The target was the putative damage-inducible protein DinB from Desmospora.

Target sequence: MFDLVNPKLPERLSVPFALIENAYTRLTRLVHDMSQEEIDYLGPAGNVNSTATLIQHLAFTDLEYLHCIKGEAIPEALMAEYGPDRTEDERLPVVKGQQVDQLLASYRRVIDLIEDYLQTCTDEDATATVTVPWWPESASVRYVLWHMAGHSMFHQGQIRRLREWYAQEHRS

Starting binder sequence: RIRISASDRYYYIYFYDRDGSDPLAFLAFDRADLNDDFDDFADDAAAFYRWFFGDDDDVEVEVVVR

Co-folded model of the target and the binder:
Amino acid sequence: MFDLVNPKLPERLSVPFALIENAYTRLTRLVHDMSQEEIDYLGPAGNVNSTATLIQHLAFTDLEYLHCIKGEAIPEALMAEYGPDRTEDERLPVVKGQQVDQLLASYRRVIDLIEDYLQTCTDEDATATVTVPWWPESASVRYVLWHMAGHSMFHQGQIRRLREWYAQEHRS
Amino acid sequence: RIRISASDRYYYIYFYDRDGSDPLAFLAFDRADLNDDFDDFADDAAAFYRWFFGDDDDVEVEVVVR
Repeated sequence: MFDLVNPKLPERLSVPFALIENAYTRLTRLVHDMSQEEIDYLGPAGNVNSTATLIQHLAFTDLEYLHCIKGEAIPEALMAEYGPDRTEDERLPVVKGQQVDQLLASYRRVIDLIEDYLQTCTDEDATATVTVPWWPESASVRYVLWHMAGHSMFHQGQIRRLREWYAQEHRS
Repeated sequence: RIRISASDRYYYIYFYDRDGSDPLAFLAFDRADLNDDFDDFADDAAAFYRWFFGDDDDVEVEVVVR
């Protein structure tokens, strides 16, 4: 039987957070066997976000959402490690040459920060209102957590397309 | 059904039941997430909808610029 349980968390936050953990597990399975060349691949025309860039982006956006939930600015040290959200030319910061295990470990640390924070919360906090400055309207804490998982699954679709293109170009 | 709402900096994907008037959910994206090609993003959104909801051959996409 499948179940979404994190016994460290309040009951109403356990399921939403488990969605994030499940999305991370699925991401790991998708990318773990990629070579450095594949993780850095920019698509057939050389102009799309690579898998490596997307993993870093997922880590940063989850960190952003955590700090919206907390109502705090991202600490400078974390911003330096994970940020910025984009470069001067309005693109995601390019990640190249970073090993897949390091990218996954870096993202895991953000997920651990989310878990650590949620352990301090109560069931009542799950429905508290969060204002995300760039969202069209406010949402509950648990909706923001769901959004992190959905956002990951969306980008995992893009990563699957990169894998398909890479395989077509690199048949042995 | 999918509706994409666009601003200068962000795209929002709204997901609806086939006949629903209220959205079930939305996902928000920075335009930087997109490879500067809105048509590719719309295709990705339609593919995500089919995958996530397990539904129909044709996905209705409406674009609203703000």

All structures and binding changes described here were predicted by computer, and none was measured in the laboratory.

## Mutant 1: D33E

As a result of D33E, predicted affinity was gained over the starting design, and the mutant became the baseline. The loop aspartate had hydrogen-bonded to one target histidine, H57, whereas glutamate also bonded to target H151 and H155. Its extra methylene probably brought the carboxylate within reach of all three.

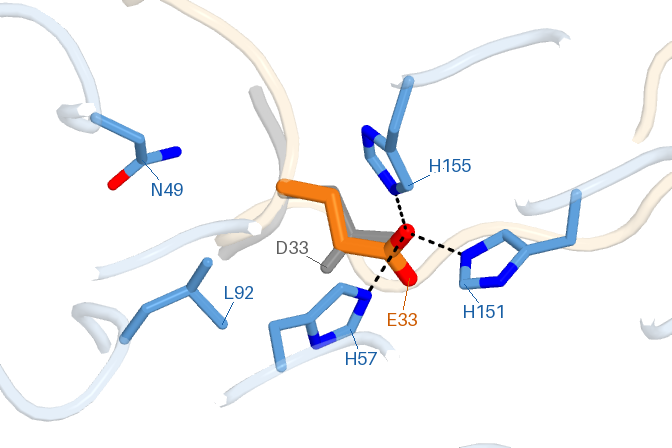
D33E beside target N49, H57, L92, H151 and H155, with the old side chain gray, the new one orange and target residues blue. In every panel, a dashed line is a polar contact in that particular model; the text goes by what most predictions agree on, which may be fewer bonds.

## Mutant 2: E33K

The E33K mutant was assessed next, and its predicted binding was far weaker than that of the baseline. The binder could not be placed reliably on the target. Lysine presumably failed to replace the carboxylate as a hydrogen-bond acceptor for the three histidines.

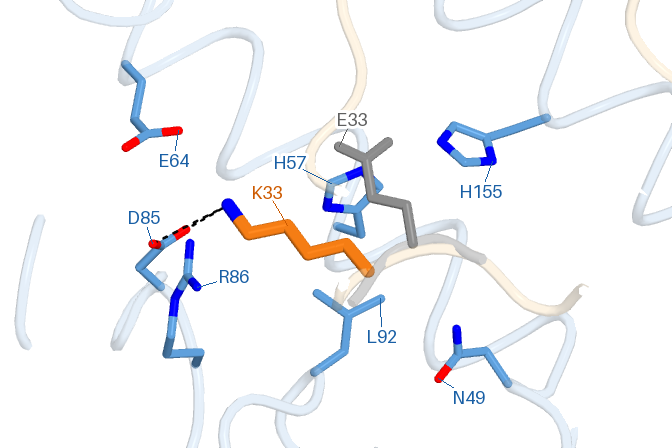
E33K with target H57, E64, D85, R86 and H155.

## Mutant 3: D43N

D43N appeared to have no effect on modelled binding and was not kept. This aspartate in the binder's helix had only grazed target R161, and asparagine made no lasting contact, so the charge seemed dispensable.

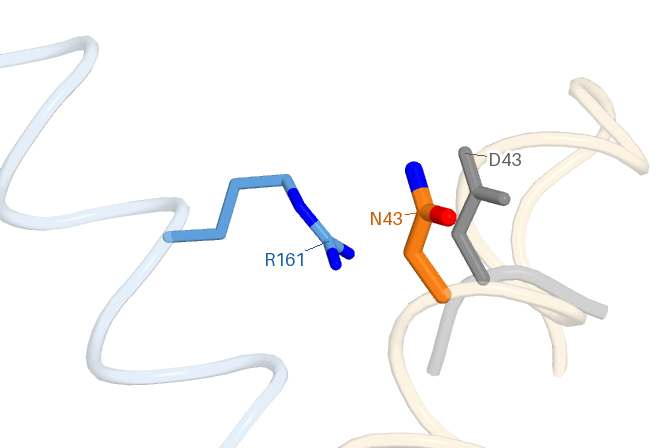
D43N with target R161.

## Mutant 4: D30Y

In summary, D30Y was a neutral change in the predictions. On the binder's third strand, aspartate had formed a salt bridge with target R86 while lying near the like-charged D85. Tyrosine hydrogen-bonded to target E64 and rested against H57, T61, D85, R86 and W134. These gains may have merely offset the lost bridge, and D30 stayed.

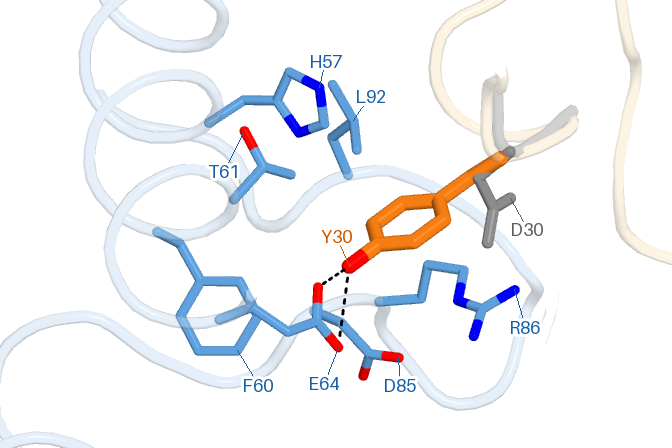
D30Y with target H57, T61, E64, D85 and R86.

## Mutant 5: F48M

Of the baseline and the F48M mutant, neither was predicted to bind better, so F48 remained. Methionine preserved this helix position's contacts with target G150 and F154 but lost M153. A flexible hydrophobic chain evidently could stand in for the ring.

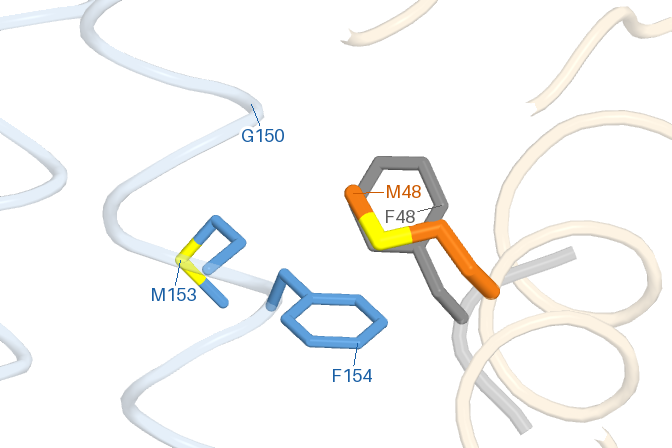
F48M with target G150, M153 and F154.

## Mutant 6: L34H

For L34H, computed binding was lower. The loop leucine had only brushed target N49, while histidine met target F154 and hydrogen-bonded to Q158. Other contacts came and went, including the loss of binder N35 against target V48, but none clearly explained the decline.

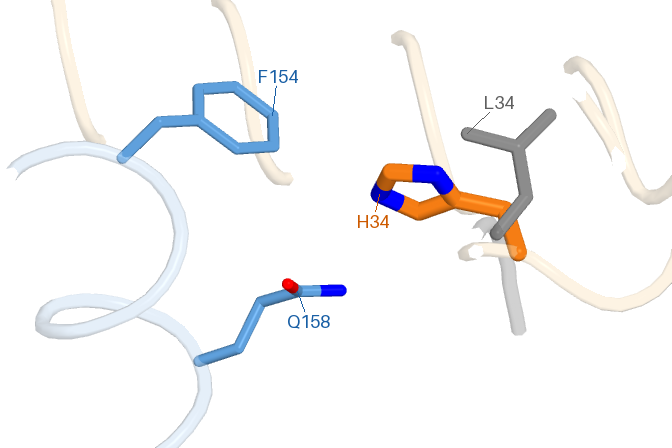
L34H with target F154 and Q158.

## Mutant 7: F29Y

As a result of F29Y, much predicted affinity was lost. The third-strand phenylalanine had lain against target H151 and F154, and with tyrosine no dependable binding arrangement emerged. The site may have offered neither room nor a partner for the added hydroxyl.

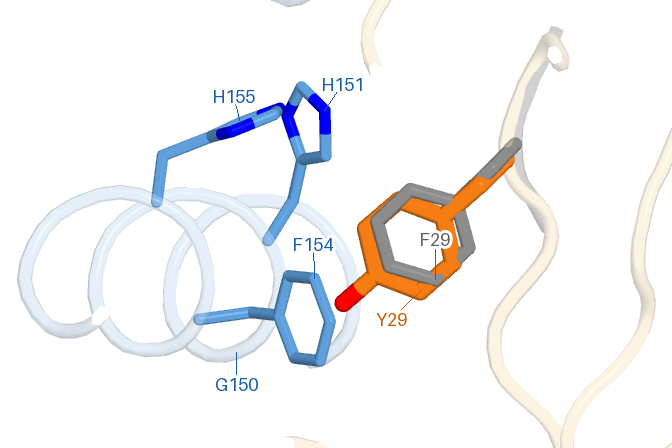
F29Y with target G150, H151, F154 and H155.

## Mutant 8: Y12I

When Y12I was assessed, its predicted binding was on par with that of the baseline. On the second strand, isoleucine kept contact with target P136 but gave up W135 and a hydrogen bond to the W134 backbone. Binder Y14 newly touched P136, perhaps compensating. Y12 was retained.

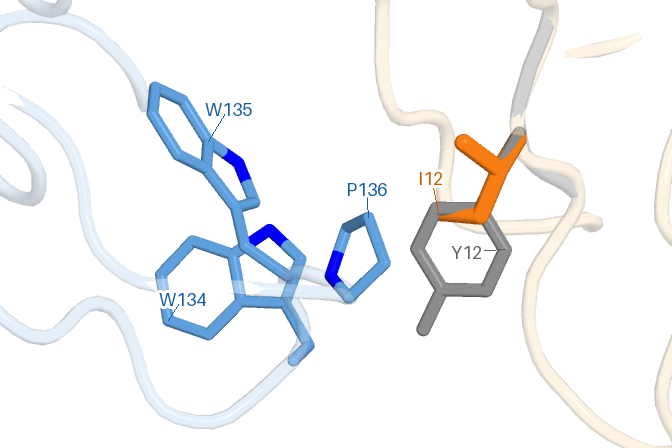
Y12I with target W134, W135 and P136.

## Mutant 9: A45F

A45F appeared to impair modelled binding. The helix alanine had scarcely reached target F154. Phenylalanine made that contact, but binder I13 lost its own, suggesting that the larger ring disturbed packing already in place.

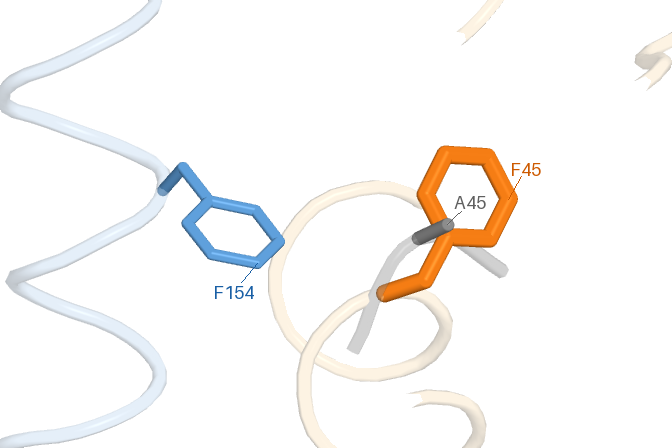
A45F with target F154.

## Mutant 10: R9N/L27M/E33K/F48Y

R9N/L27M/E33K/F48Y amounted to a large predicted setback. Binder position 9 lost its salt bridge to target D85, while M27 and Y48 kept most of the earlier packing. K33 paired with D85 but made none of the histidine hydrogen bonds. Given its effect alone, E33K was the likeliest cause, although the other substitutions could have contributed.

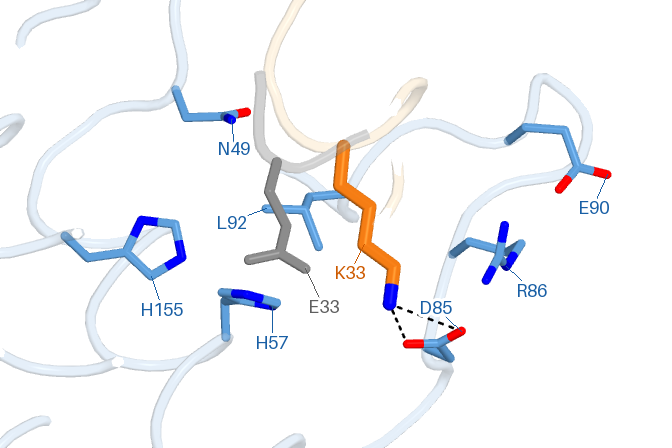
E33K in this combination, with target N49, H57, D85, R86 and L92.

## Mutant 11: D30K

For D30K, predicted binding was higher, and the substitution joined D33E in the baseline. Lysine traded the salt bridge with target R86 for bridges to E64 and D85, and also leaned on W134. A positive charge apparently suited these two acidic neighbors better than aspartate or tyrosine had. Nearby, binder E33 and N35 gained hydrogen bonds to target N49.

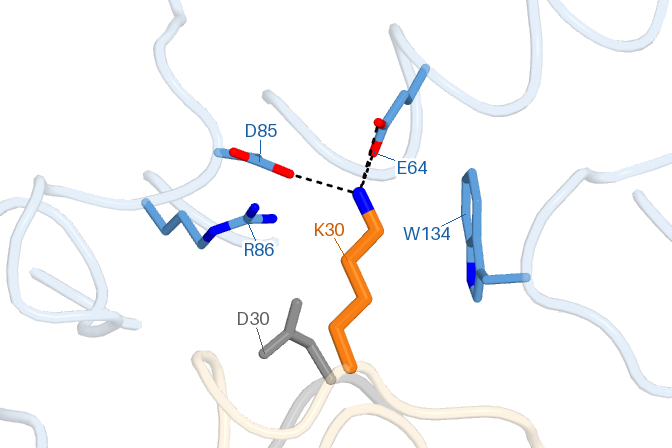
D30K with target E64, D85, R86 and W134.

## Mutant 12: L27W/E33K/F48W/F52Y

Between the baseline and L27W/E33K/F48W/F52Y, the better predicted binder was the baseline, by a wide margin. K33 left the target histidines for E90. W27 retained leucine's contacts, but W48 kept only target F154, and Y52 lost touch with W146. Removing the glutamate was again a plausible cause, though the four effects could not be separated.

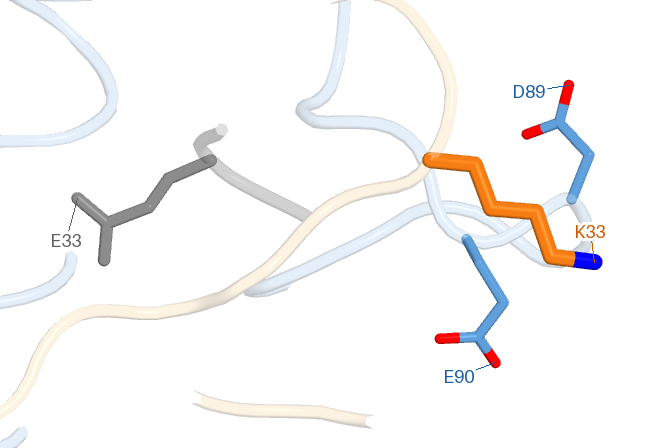
E33K with target D89 and E90, the old binder overlaid on the new pose.

## Mutant 13: D44W

For D44W, computed binding was much lower. The helix aspartate had made a hydrogen bond to target Q158 and a salt bridge to R161. Tryptophan spread over target F154, G157, Q158 and R161 without either bond, so broader contact seemed a poor replacement for polar pairing.

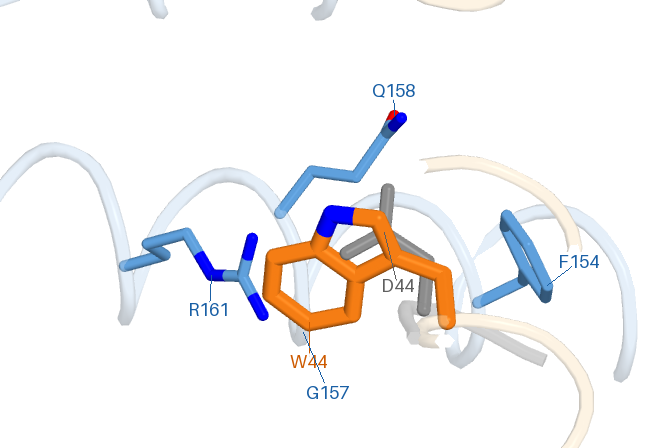
D44W with target F154, G157, Q158 and R161.

## Mutant 14: A32Y

A32Y brought a gain in predicted affinity and was carried into the baseline. The loop alanine had touched target R86 and R91. Tyrosine lay along target D85, R86 and E90 and hydrogen-bonded to D85. A broad ring with a polar tip probably suited this charged loop.

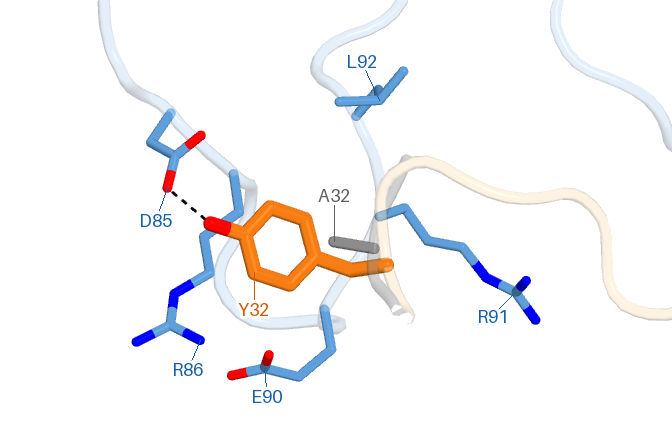
A32Y with target D85, R86, E90, R91 and L92.

## Mutant 15: F41H

On assessment, F41H had weaker predicted binding than the baseline. Phenylalanine in the helix had packed against target F154, whereas histidine only skimmed Q158. The smaller, more polar ring was likely a poorer partner for that hydrophobic surface.

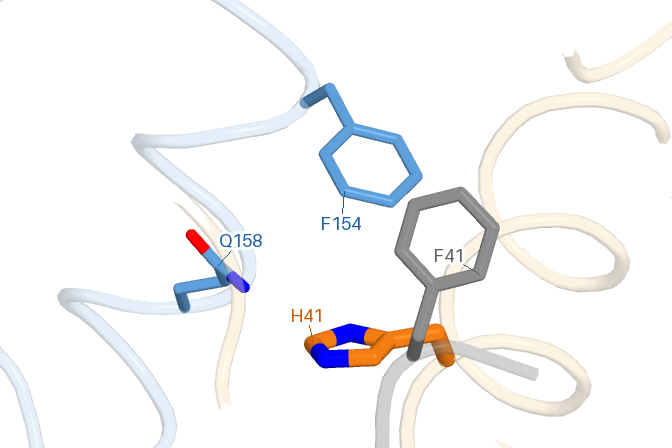
F41H with target F154 and Q158.

## Mutant 16: F26W/F38L/A47D/W51E

F26W/F38L/A47D/W51E appeared to improve modelled binding, and all four substitutions entered the baseline. On the third strand, W26 kept phenylalanine's contacts with target W135, P136, Y143 and H147 and added E137. In the helix, D47 formed a salt bridge to target R161, while binder D40 lost its own. E51 exchanged packing against target M153 for bridges to R26 and R160, and binder F52 shifted from target W146 to M153. Position 38 made no lasting contact before or after. Better charge matching may have helped, but no substitution was tested alone.

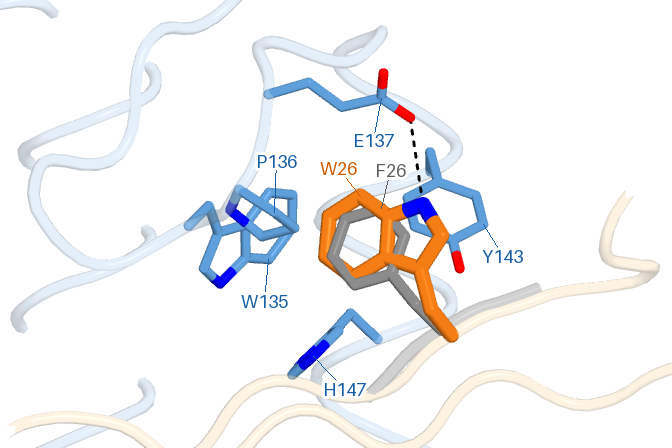
F26W with target W135, P136, E137, Y143 and H147.

## Mutant 17: D44T

D44T was, in short, a predicted setback. Threonine still touched target F154 and hydrogen-bonded to R161, but the salt bridge and the bond to Q158 were gone. Together with D44W, this suggested that the position needed its carboxylate.

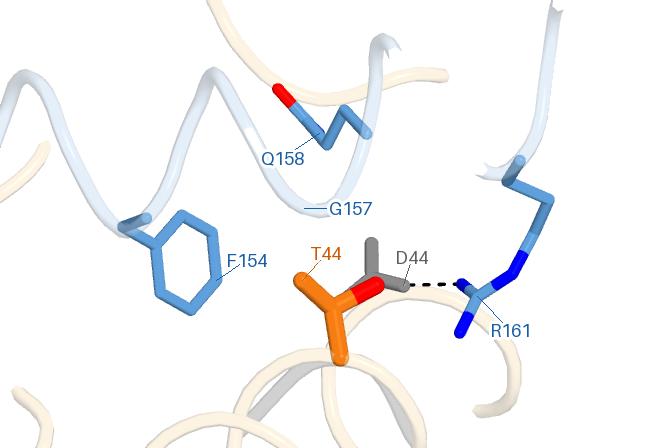
D44T with target F154, G157, Q158 and R161.

## Mutant 18: A28T

Of the baseline and the A28T mutant, the baseline was predicted to bind far better. Threonine preserved the third strand's backbone hydrogen bond to target H147 and its contact with W135, and added W134. The contacts did not explain so large a drop, though a branched side chain may have fitted poorly.

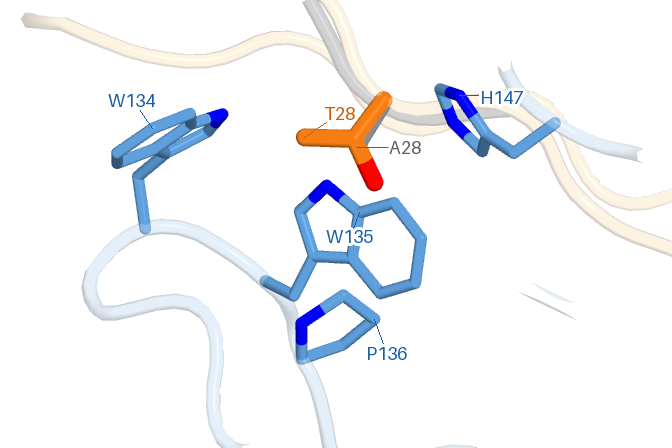
A28T with target W134, W135, P136 and H147.

## The resulting design

The best design combined F26W/D30K/A32Y/D33E/F38L/A47D/W51E. It was predicted to bind far better than the starting design, and its interface was modelled with confidence.

Final binder sequence: RIRISASDRYYYIYFYDRDGSDPLAWLAFKRYELNDDLDDFADDAADFYREFFGDDDDVEVEVVVR

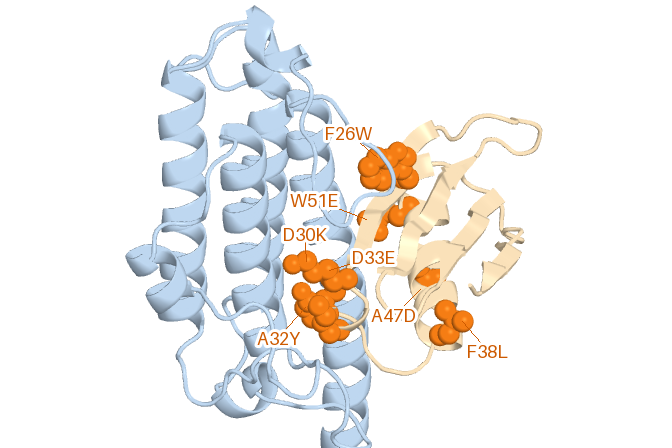
The final complex, with the target pale blue, the binder pale orange and side chains that differ from the start as orange spheres.

## What the predictions favored

The predictions favored polar groups matched to specific partners. These were glutamate at binder position 33 for target H57, H151 and H155, lysine at 30 for target E64 and D85, tyrosine at 32 for target D85, and aspartate at 44 for target Q158 and R161. Acidic residues at 47 and 51, facing target arginines, and tryptophan at 26 were supported only as part of a combination.

Hydrophobic packing carried much of the remaining interface. Binder positions 26 to 29 ran along target W135, P136 and the helix from Y143 to F154, with a small alanine preferred at 28. Target F154 favored phenylalanine at binder positions 29 and 41, and accepted phenylalanine or methionine at 48. Positions 12 and 43 tolerated the substitutions tried.

The predictions argued against lysine at 33, threonine at 28, a hydroxyl on the ring at 29, histidine at 34 or 41, a bulky ring at 45 and removal of the carboxylate at 44. Several of these added target contacts yet lowered predicted binding, so extra contact alone was a poor guide.